The target was the immunity protein Imm1 from Actinomycetes, or possibly one domain of it. Its binding site ran along exposed strand edges and onto neighboring loops and helices, where a 65-residue minibinder lay against it.

Target sequence: MASIEDARRRTGYDVTEATVDDVLSALRAAEPPRPDAGVVWWLYAGRKPRTPYLVAGLRGTRGSLAWHENGEVFLPADGAGEEPADYFSLQGAHFPQPAGSEVSAEEVLLAVRELGESQTRPASVSWKPA

Starting binder: LKNDLVVFSPDENEEKYKKATKSMKKIFDEIDKYINKPKSFKDQTKMMEKISKLLAKYFDEKDKQ

Folding the sequences together gives this model.
Amino acid sequence: MASIEDARRRTGYDVTEATVDDVLSALRAAEPPRPDAGVVWWLYAGRKPRTPYLVAGLRGTRGSLAWHENGEVFLPADGAGEEPADYFSLQGAHFPQPAGSEVSAEEVLLAVRELGESQTRPASVSWKPA
Amino acid sequence: LKNDLVVFSPDENEEKYKKATKSMKKIFDEIDKYINKPKSFKDQTKMMEKISKLLAKYFDEKDKQ
């Protein structure tokens, strides 16, 4: 299967199926359009309508997490940030992540691994309603 | 081996759009309505609710190829 970096050659949106290891590699390799910004991804543990999903991004030594399920949004209970932080999609569109969404990069990577391995909301994160 | 995750990413590629089937073009057109809009937290959530439904349609069409 082509790497996630290859997804940039796809149409007006790109949907890629990948192993969790490939996703983690892509998160680590992604380059933001600016040095102080992050790159953010939308990760689903399934193909069905209304599948819950994780919004996960990396911004240097930090990152962002948001869990979406049944129209509700959850943030890390210990998430940091007084203001939205600048994150971009892989293709460069601006998707600022909300105040209170930032945790360590290591916590983001662990959450992504857990999602891929368990297909459920990452248990390493204490979640609160946004 | 097995795939664990589905990754969604916006992308604009005119050549892929031109080559897409009629049903796939409709899905791209619907997604395009939301990709360049202001991305407040509320707008992002609303956008992804609509995109999640379109992803299901996308996989239905892809599986027919």
């Amino acid at each position: 299967m082509a790497s996630i970096e290859d997804a940039r050659r796809r149409t007006g949106y790109d949907v890629t199926e990948a192993t969790v290891d490939d996703v983690l590699s892509a998160l680590r390799a992604a380059e933001p359009p600016r040095p102080d910004a992050g790159v953010v991804w939308w990760l689903y543990a399934g193909r069905k309508p209304r599948t819950p999903y994780l919004v996960a991004g990396l911004r240097g030594t930090r990152g962002s997490l948001a869990w979406h399920e049944n129209g509700e949004v959850f943030l890390p209970a210990d998430g940091a940030g007084e203001e939205p932080a600048d994150y971009f999609s892989l293709q460069g569109a601006h998707f600022p992540q909300p105040a209170g969404s930032e945790v360590s990069a290591e916590e983001v990577l662990l959450a992504v691994r857990e999602l891929g391995e368990s297909q459920t909301r990452p248990a390493s994160v204490s979640w609160k309603p946004a | 081996l097995k795939n664990d995750l589905v990754v969604f990413s916006p992308d604009e590629n005119e050549e892929k759009y031109k080559k897409a089937t009629k049903s796939m073009k409709k899905i791209f057109d619907e997604i395009d309505k939301y990709i360049n809009k202001p991305k407040s937290f509320k707008d992002q959530t609303k956008m992804m609710e609509k995109i999640s439904k379109l992803l299901a349609k996308y996989f239905d069409e892809k599986d027919k190829q």

All structures here were modeled, and every verdict on binding is a prediction from those models, not a measurement.

The binder's strand paired with target D14, T16 and A18 on one side and W42 and Y44 on the other. Its third helix reached across target Y44, F95 and P98. Each mutant was compared with the parent sequence, the best binder up to that point, and all mutations were in the binder.

## Mutant 1

P10I, D11Y and F28I altered a proline resting on target W42, S89 and F95, an aspartate whose backbone bonded to target G12 and Y13, and a phenylalanine against Y13. Predicted binding was reduced. Y11 gained a hydrogen bond to target D14, but I10 kept only F95, and binder D4 lost its bonds to target A18 and V20. Weaker anchoring may have outweighed the gain.

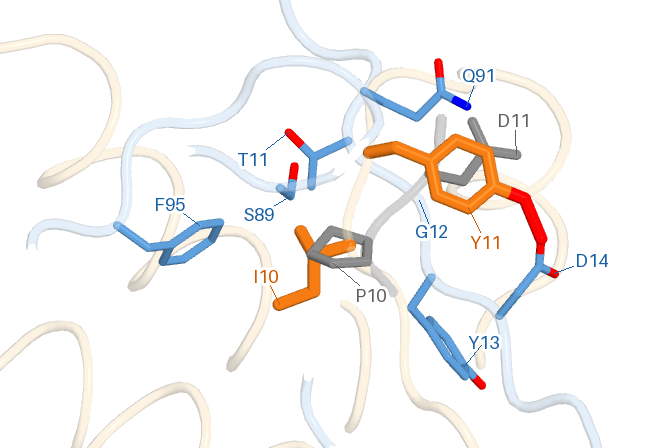
D11Y and P10I near target G12, Y13, D14 and F95, with old side chains gray, new ones orange and target residues blue. Only one of the repeated predictions is pictured each time, with dashes for its possible hydrogen bonds; the text counts only contacts that most of the models share.

## Mutant 2

T45I, E49V and A56L made the third helix more hydrophobic. T45 had touched target H68, E49 had grazed G71, and A56 had sat against P49. The set was predicted to be strongly deleterious. The model could not place this mutant reliably, so contacts offered no explanation.

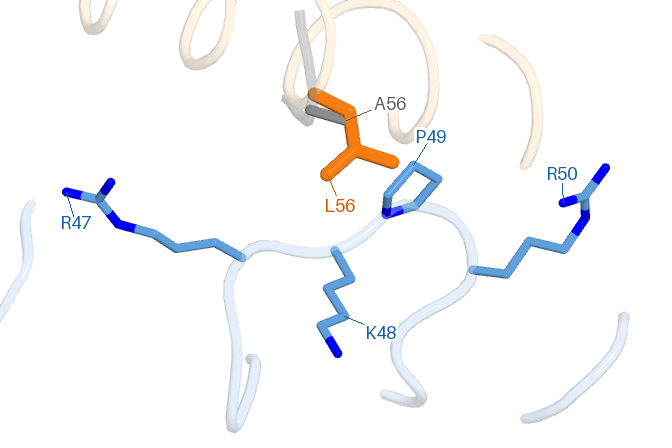
A56L laid onto the parent's pose, near target R47, K48, P49 and R50.

## Mutant 3

Of the residues replaced by T21S, K39L and K57E, only K39 reached the target, brushing P96. Predicted binding was improved, and all three were carried forward. L39 lay against target F95 and formed a backbone hydrogen bond with H94, while S21 and E57 made no lasting contact. Leucine plausibly suited the aromatic surface better than lysine, though it was never tested alone.

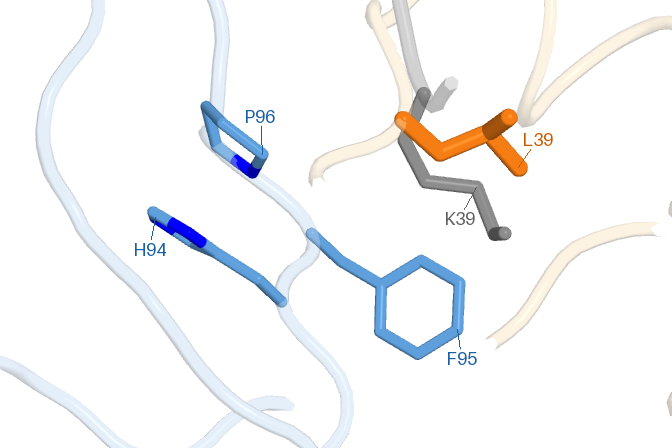
K39L beside target H94, F95 and P96.

## Mutant 4

L5Y, F28W and K37R came together. L5 had nestled among target V20, V23, A45, L115 and G116, F28 had met D14, and K37 had skimmed H94. This mutant was expected to be a weaker binder. Y5 added hydrogen bonds to the backbone of target V112 and G116, but W28 left D14, and R37 stayed peripheral. The larger rings may have fitted less comfortably.

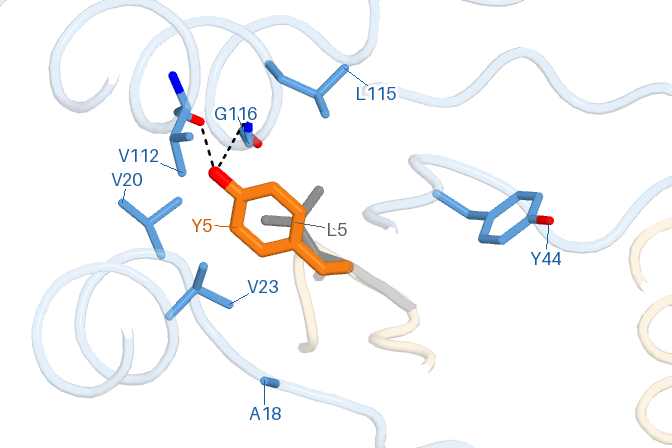
L5Y among target V20, V23, V112, L115 and G116.

## Mutant 5

M24G removed a second-helix side chain that rested on target V15. It was predicted to impair binding. G24 only grazed target Y13, and binder F28 lost D14. Glycine probably left a gap, and it also tends to destabilize helices.

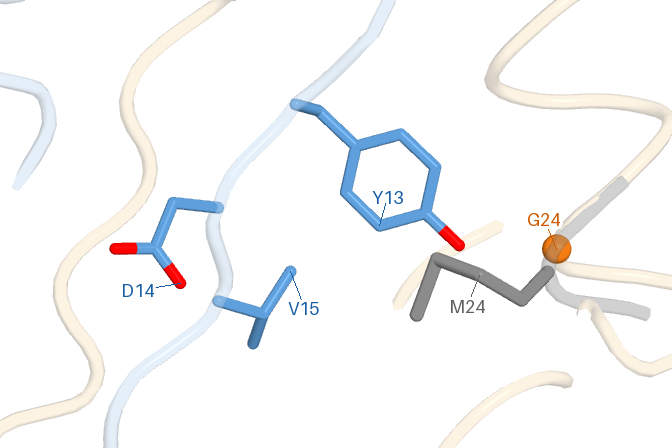
M24G near target Y13, D14 and V15.

## Mutant 6

M24E exchanged that methionine on target V15 for an acid. This was expected to hurt. E24 lay against target Y13 instead, and binder F28 again lost D14. A carboxylate was likely a poor substitute for nonpolar packing.

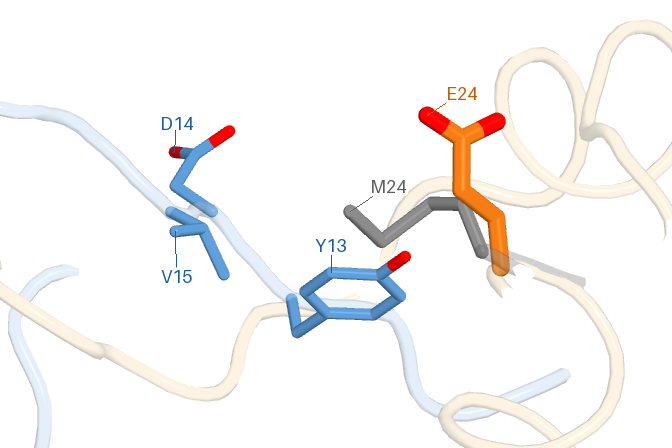
M24E near target Y13, D14 and V15.

## Mutant 7

F41M replaced a ring spanning target A66, V73 and P98. Predicted binding was reduced. M41 retained only P98, suggesting that this patch needed the breadth of a ring as well as hydrophobicity.

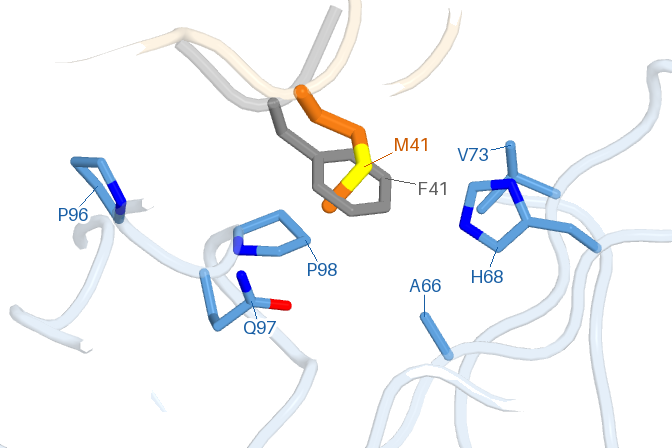
F41M facing target A66, V73 and P98.

## Mutant 8

E12K reversed the charge of a loop residue that only just reached target Q91. It was predicted to be beneficial and joined the parent sequence. K12 made only glancing contact with target R8, so direct contacts did not explain the gain.

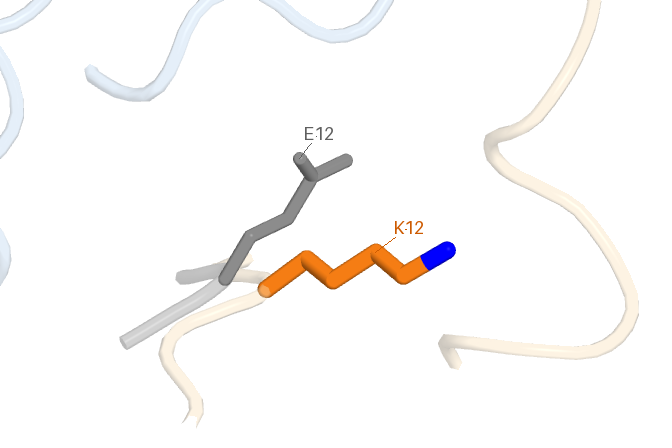
E12K, with no target residue close enough to be drawn.

## Mutant 9

F8Q changed a strand residue that both lay against target W42 and bonded to its backbone. Predicted binding was sharply reduced. Q8 kept the backbone bond and added a hydrogen bond to target Y13, but no longer packed against W42. The polar contact apparently could not replace the aromatic one.

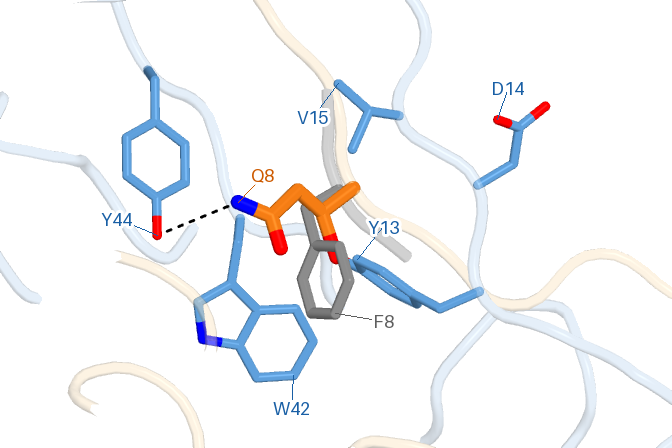
F8Q among target Y13, W42 and Y44.

## Mutant 10

M24K, F28Y and M47I changed residues touching target V15, D14 and F95, respectively. The combination was expected to hurt badly. K24 still met V15 and Y28 gained a hydrogen bond to D14, but I47 lost F95. Either that loss or a charge beside nonpolar V15 could have contributed.

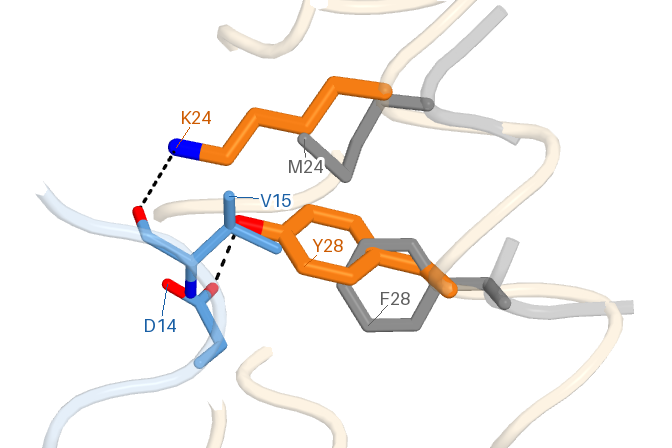
M24K and F28Y beside target D14 and V15.

## Mutant 11

Q44R replaced a glutamine that rested on target F95 and hydrogen-bonded to Q97 and the backbone of P96. The mutation was predicted to impair binding severely. R44 kept F95 and P96 but lost Q97, while binder P38 and L39 lost their hold on target H94 and F95. The longer side chain probably disturbed the fit along this loop.

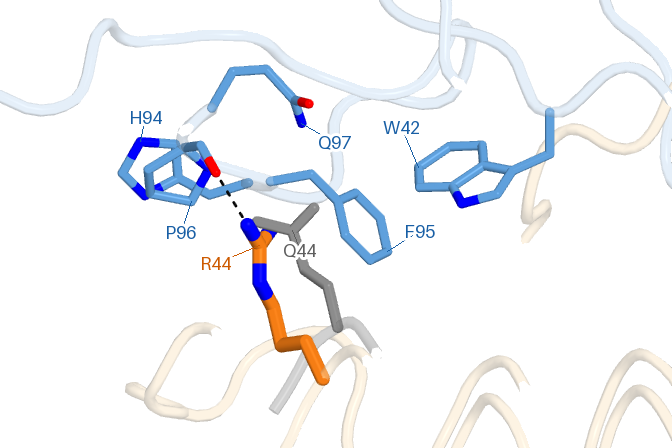
Q44R against target H94, F95, P96 and Q97.

## Mutant 12

I35A, K37E and Q44V altered residues that touched target A93, grazed H94, and bonded to P96 and Q97, respectively. A much weaker binder was expected. A35 and E37 made no steady contact, and V44 met target W42 and F95 without either hydrogen bond. As with arginine, losing the Q97 bond may have mattered, although the other mutations shared any blame.

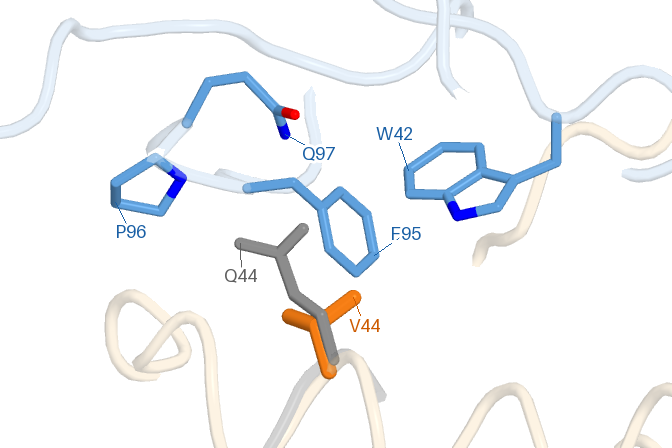
Q44V near target W42, F95, P96 and Q97.

## Mutant 13

L39F, F41L and T45S were combined. L39 had engaged target H94 and F95, F41 had covered A66, V73 and P98, and T45 had met H68. Predicted binding was greatly reduced. F39 lost the H94 bond, L41 kept only P98, S45 hardly reached H68, and binder Q44 lost Q97. Together, the changes seemed to loosen this end of the interface.

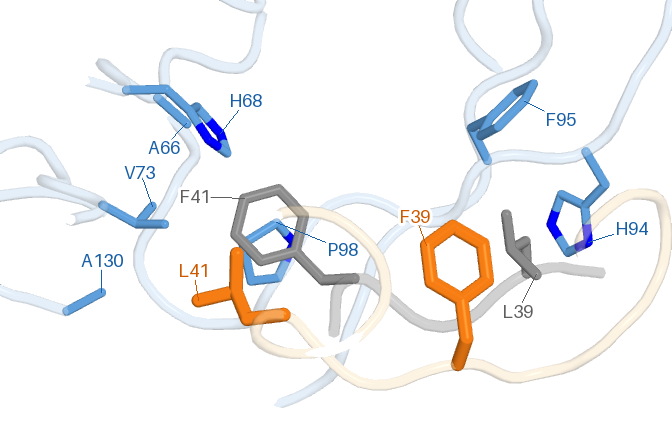
F41L and L39F near target A66, V73, H94, F95 and P98.

## Mutant 14

K16A removed a lysine that formed a salt bridge with target D14 and a hydrogen bond to the G12 backbone. It was predicted to improve binding and was carried forward. A16 sat against target G12 and Y13, binder A20 gained Y13, and binder S9 and D11 bonded to target R8, the latter through a salt bridge. The small side chain probably let the surrounding surfaces settle closer.

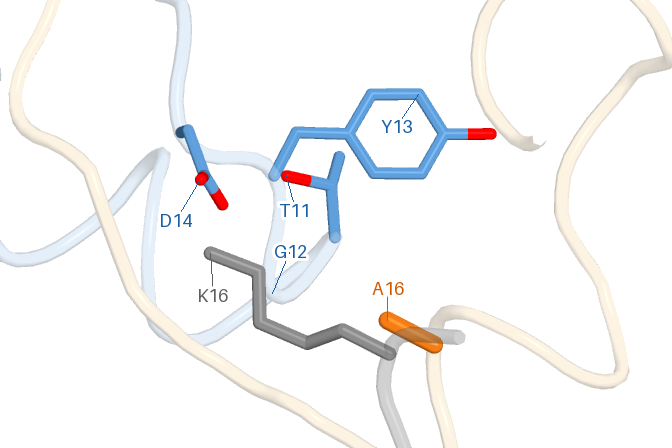
K16A beside target G12, Y13 and D14.

## Mutant 15

A20Y enlarged the alanine now touching target Y13. This was predicted to be highly deleterious. Y20 hydrogen-bonded to the backbone of target G12, but binder V6, F8 and S9 lost contacts with target Y44, D14 and R8, respectively. Its bulk may have undone the close fit.

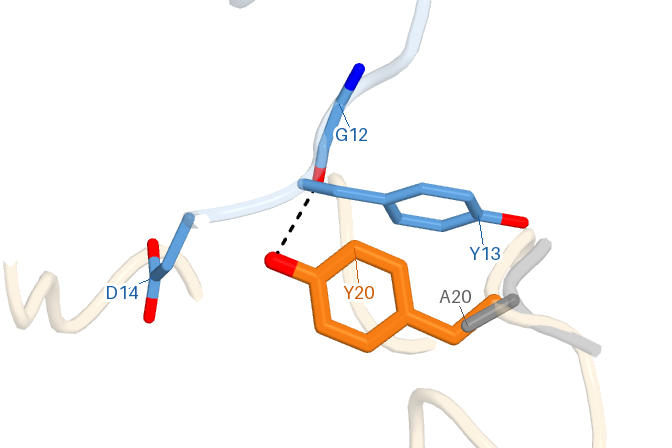
A20Y beside target G12, Y13 and D14.

## Mutant 16

V6F altered a strand residue that met target Y44 through both packing and a backbone bond. Predicted binding was reduced substantially. F6 kept the bond but reached toward target V15, E17, G46 and R47, while binder N3 and D4 lost contacts with target A18. The ring likely pushed the start of the strand out of position.

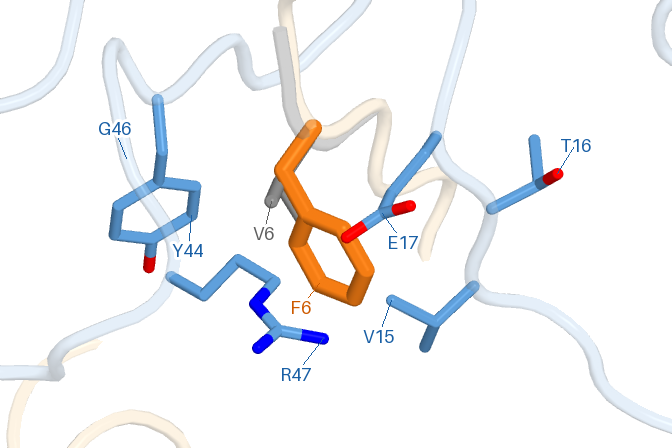
V6F among target V15, E17, Y44, G46 and R47.

## Mutant 17

F59W enlarged a ring lying on target V15, E17 and R47. It was expected to hurt. W59 found no new partners, and binder S52 and A56 lost packing against target Y44 and K48, perhaps because the third helix shifted to accommodate it.

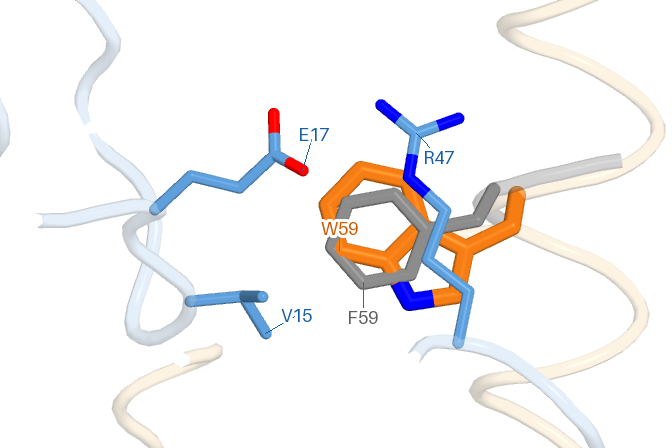
F59W against target V15, E17 and R47.

## Mutant 18

S52N replaced a serine that touched and hydrogen-bonded to target Y44. The mutation was predicted to be neutral, and the parent sequence was kept. N52 preserved both interactions, which apparently sufficed despite a few losses elsewhere.

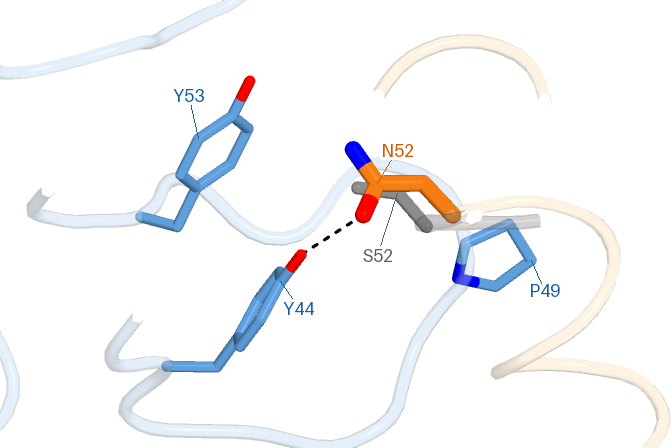
S52N near target Y44, P49 and Y53.

## Mutant 19

M24L changed the methionine that, in this parent, rested on target Y13. The result was expected to be a weaker binder. L24 still touched Y13, but binder A20 no longer did, and binder V6 lost packing against target Y44. Since even a nonpolar replacement fell short, methionine's length and flexibility may have mattered.

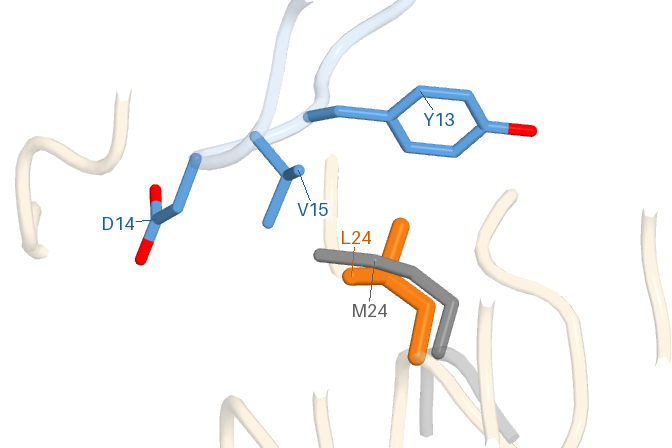
M24L near target Y13, D14 and V15.

## What the predictions favored

The best design was mutant 14, carrying E12K, K16A, T21S, K39L and K57E. Its predicted binding was much improved over the start, with a confidently modeled interface.

Final binder: LKNDLVVFSPDKNEEAYKKASKSMKKIFDEIDKYINKPLSFKDQTKMMEKISKLLAEYFDEKDKQ

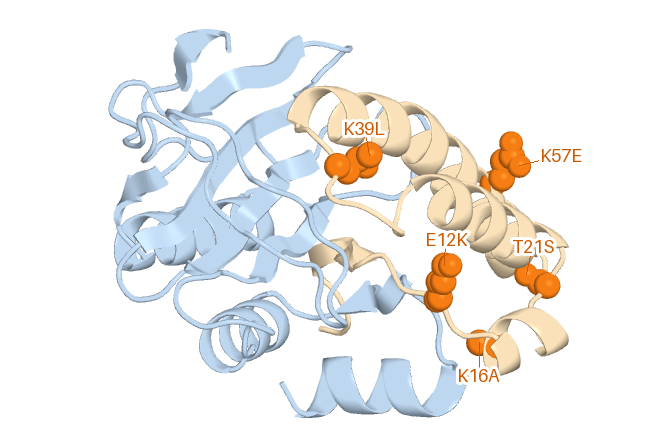
The final complex, with the target pale blue, the binder pale orange and side chains that differ from the start as orange spheres.

The predictions favored a binder strand paired on both sides, with compact V6 against target Y44 and aromatic F8 against W42. Around target G12 and Y13, they favored alanine at binder positions 16 and 20 and methionine at 24. Nearby, lysine was preferred to glutamate at binder position 12, for unclear reasons.

Along target H94 to P98, the preferred arrangement had binder L39 on F95, the Q44 amide bonding to P96 and Q97, and the F41 ring spanning A66, V73 and P98. Further along the third helix, serine or asparagine at 52 suited target Y44, and phenylalanine at 59 suited V15, E17 and R47.

The changes to avoid were extra bulk at binder positions 6, 20 and 59, loss of the rings at 8 and 41, and replacement of M24 or Q44. A new hydrogen bond rarely improved predicted binding when it came at the expense of existing packing.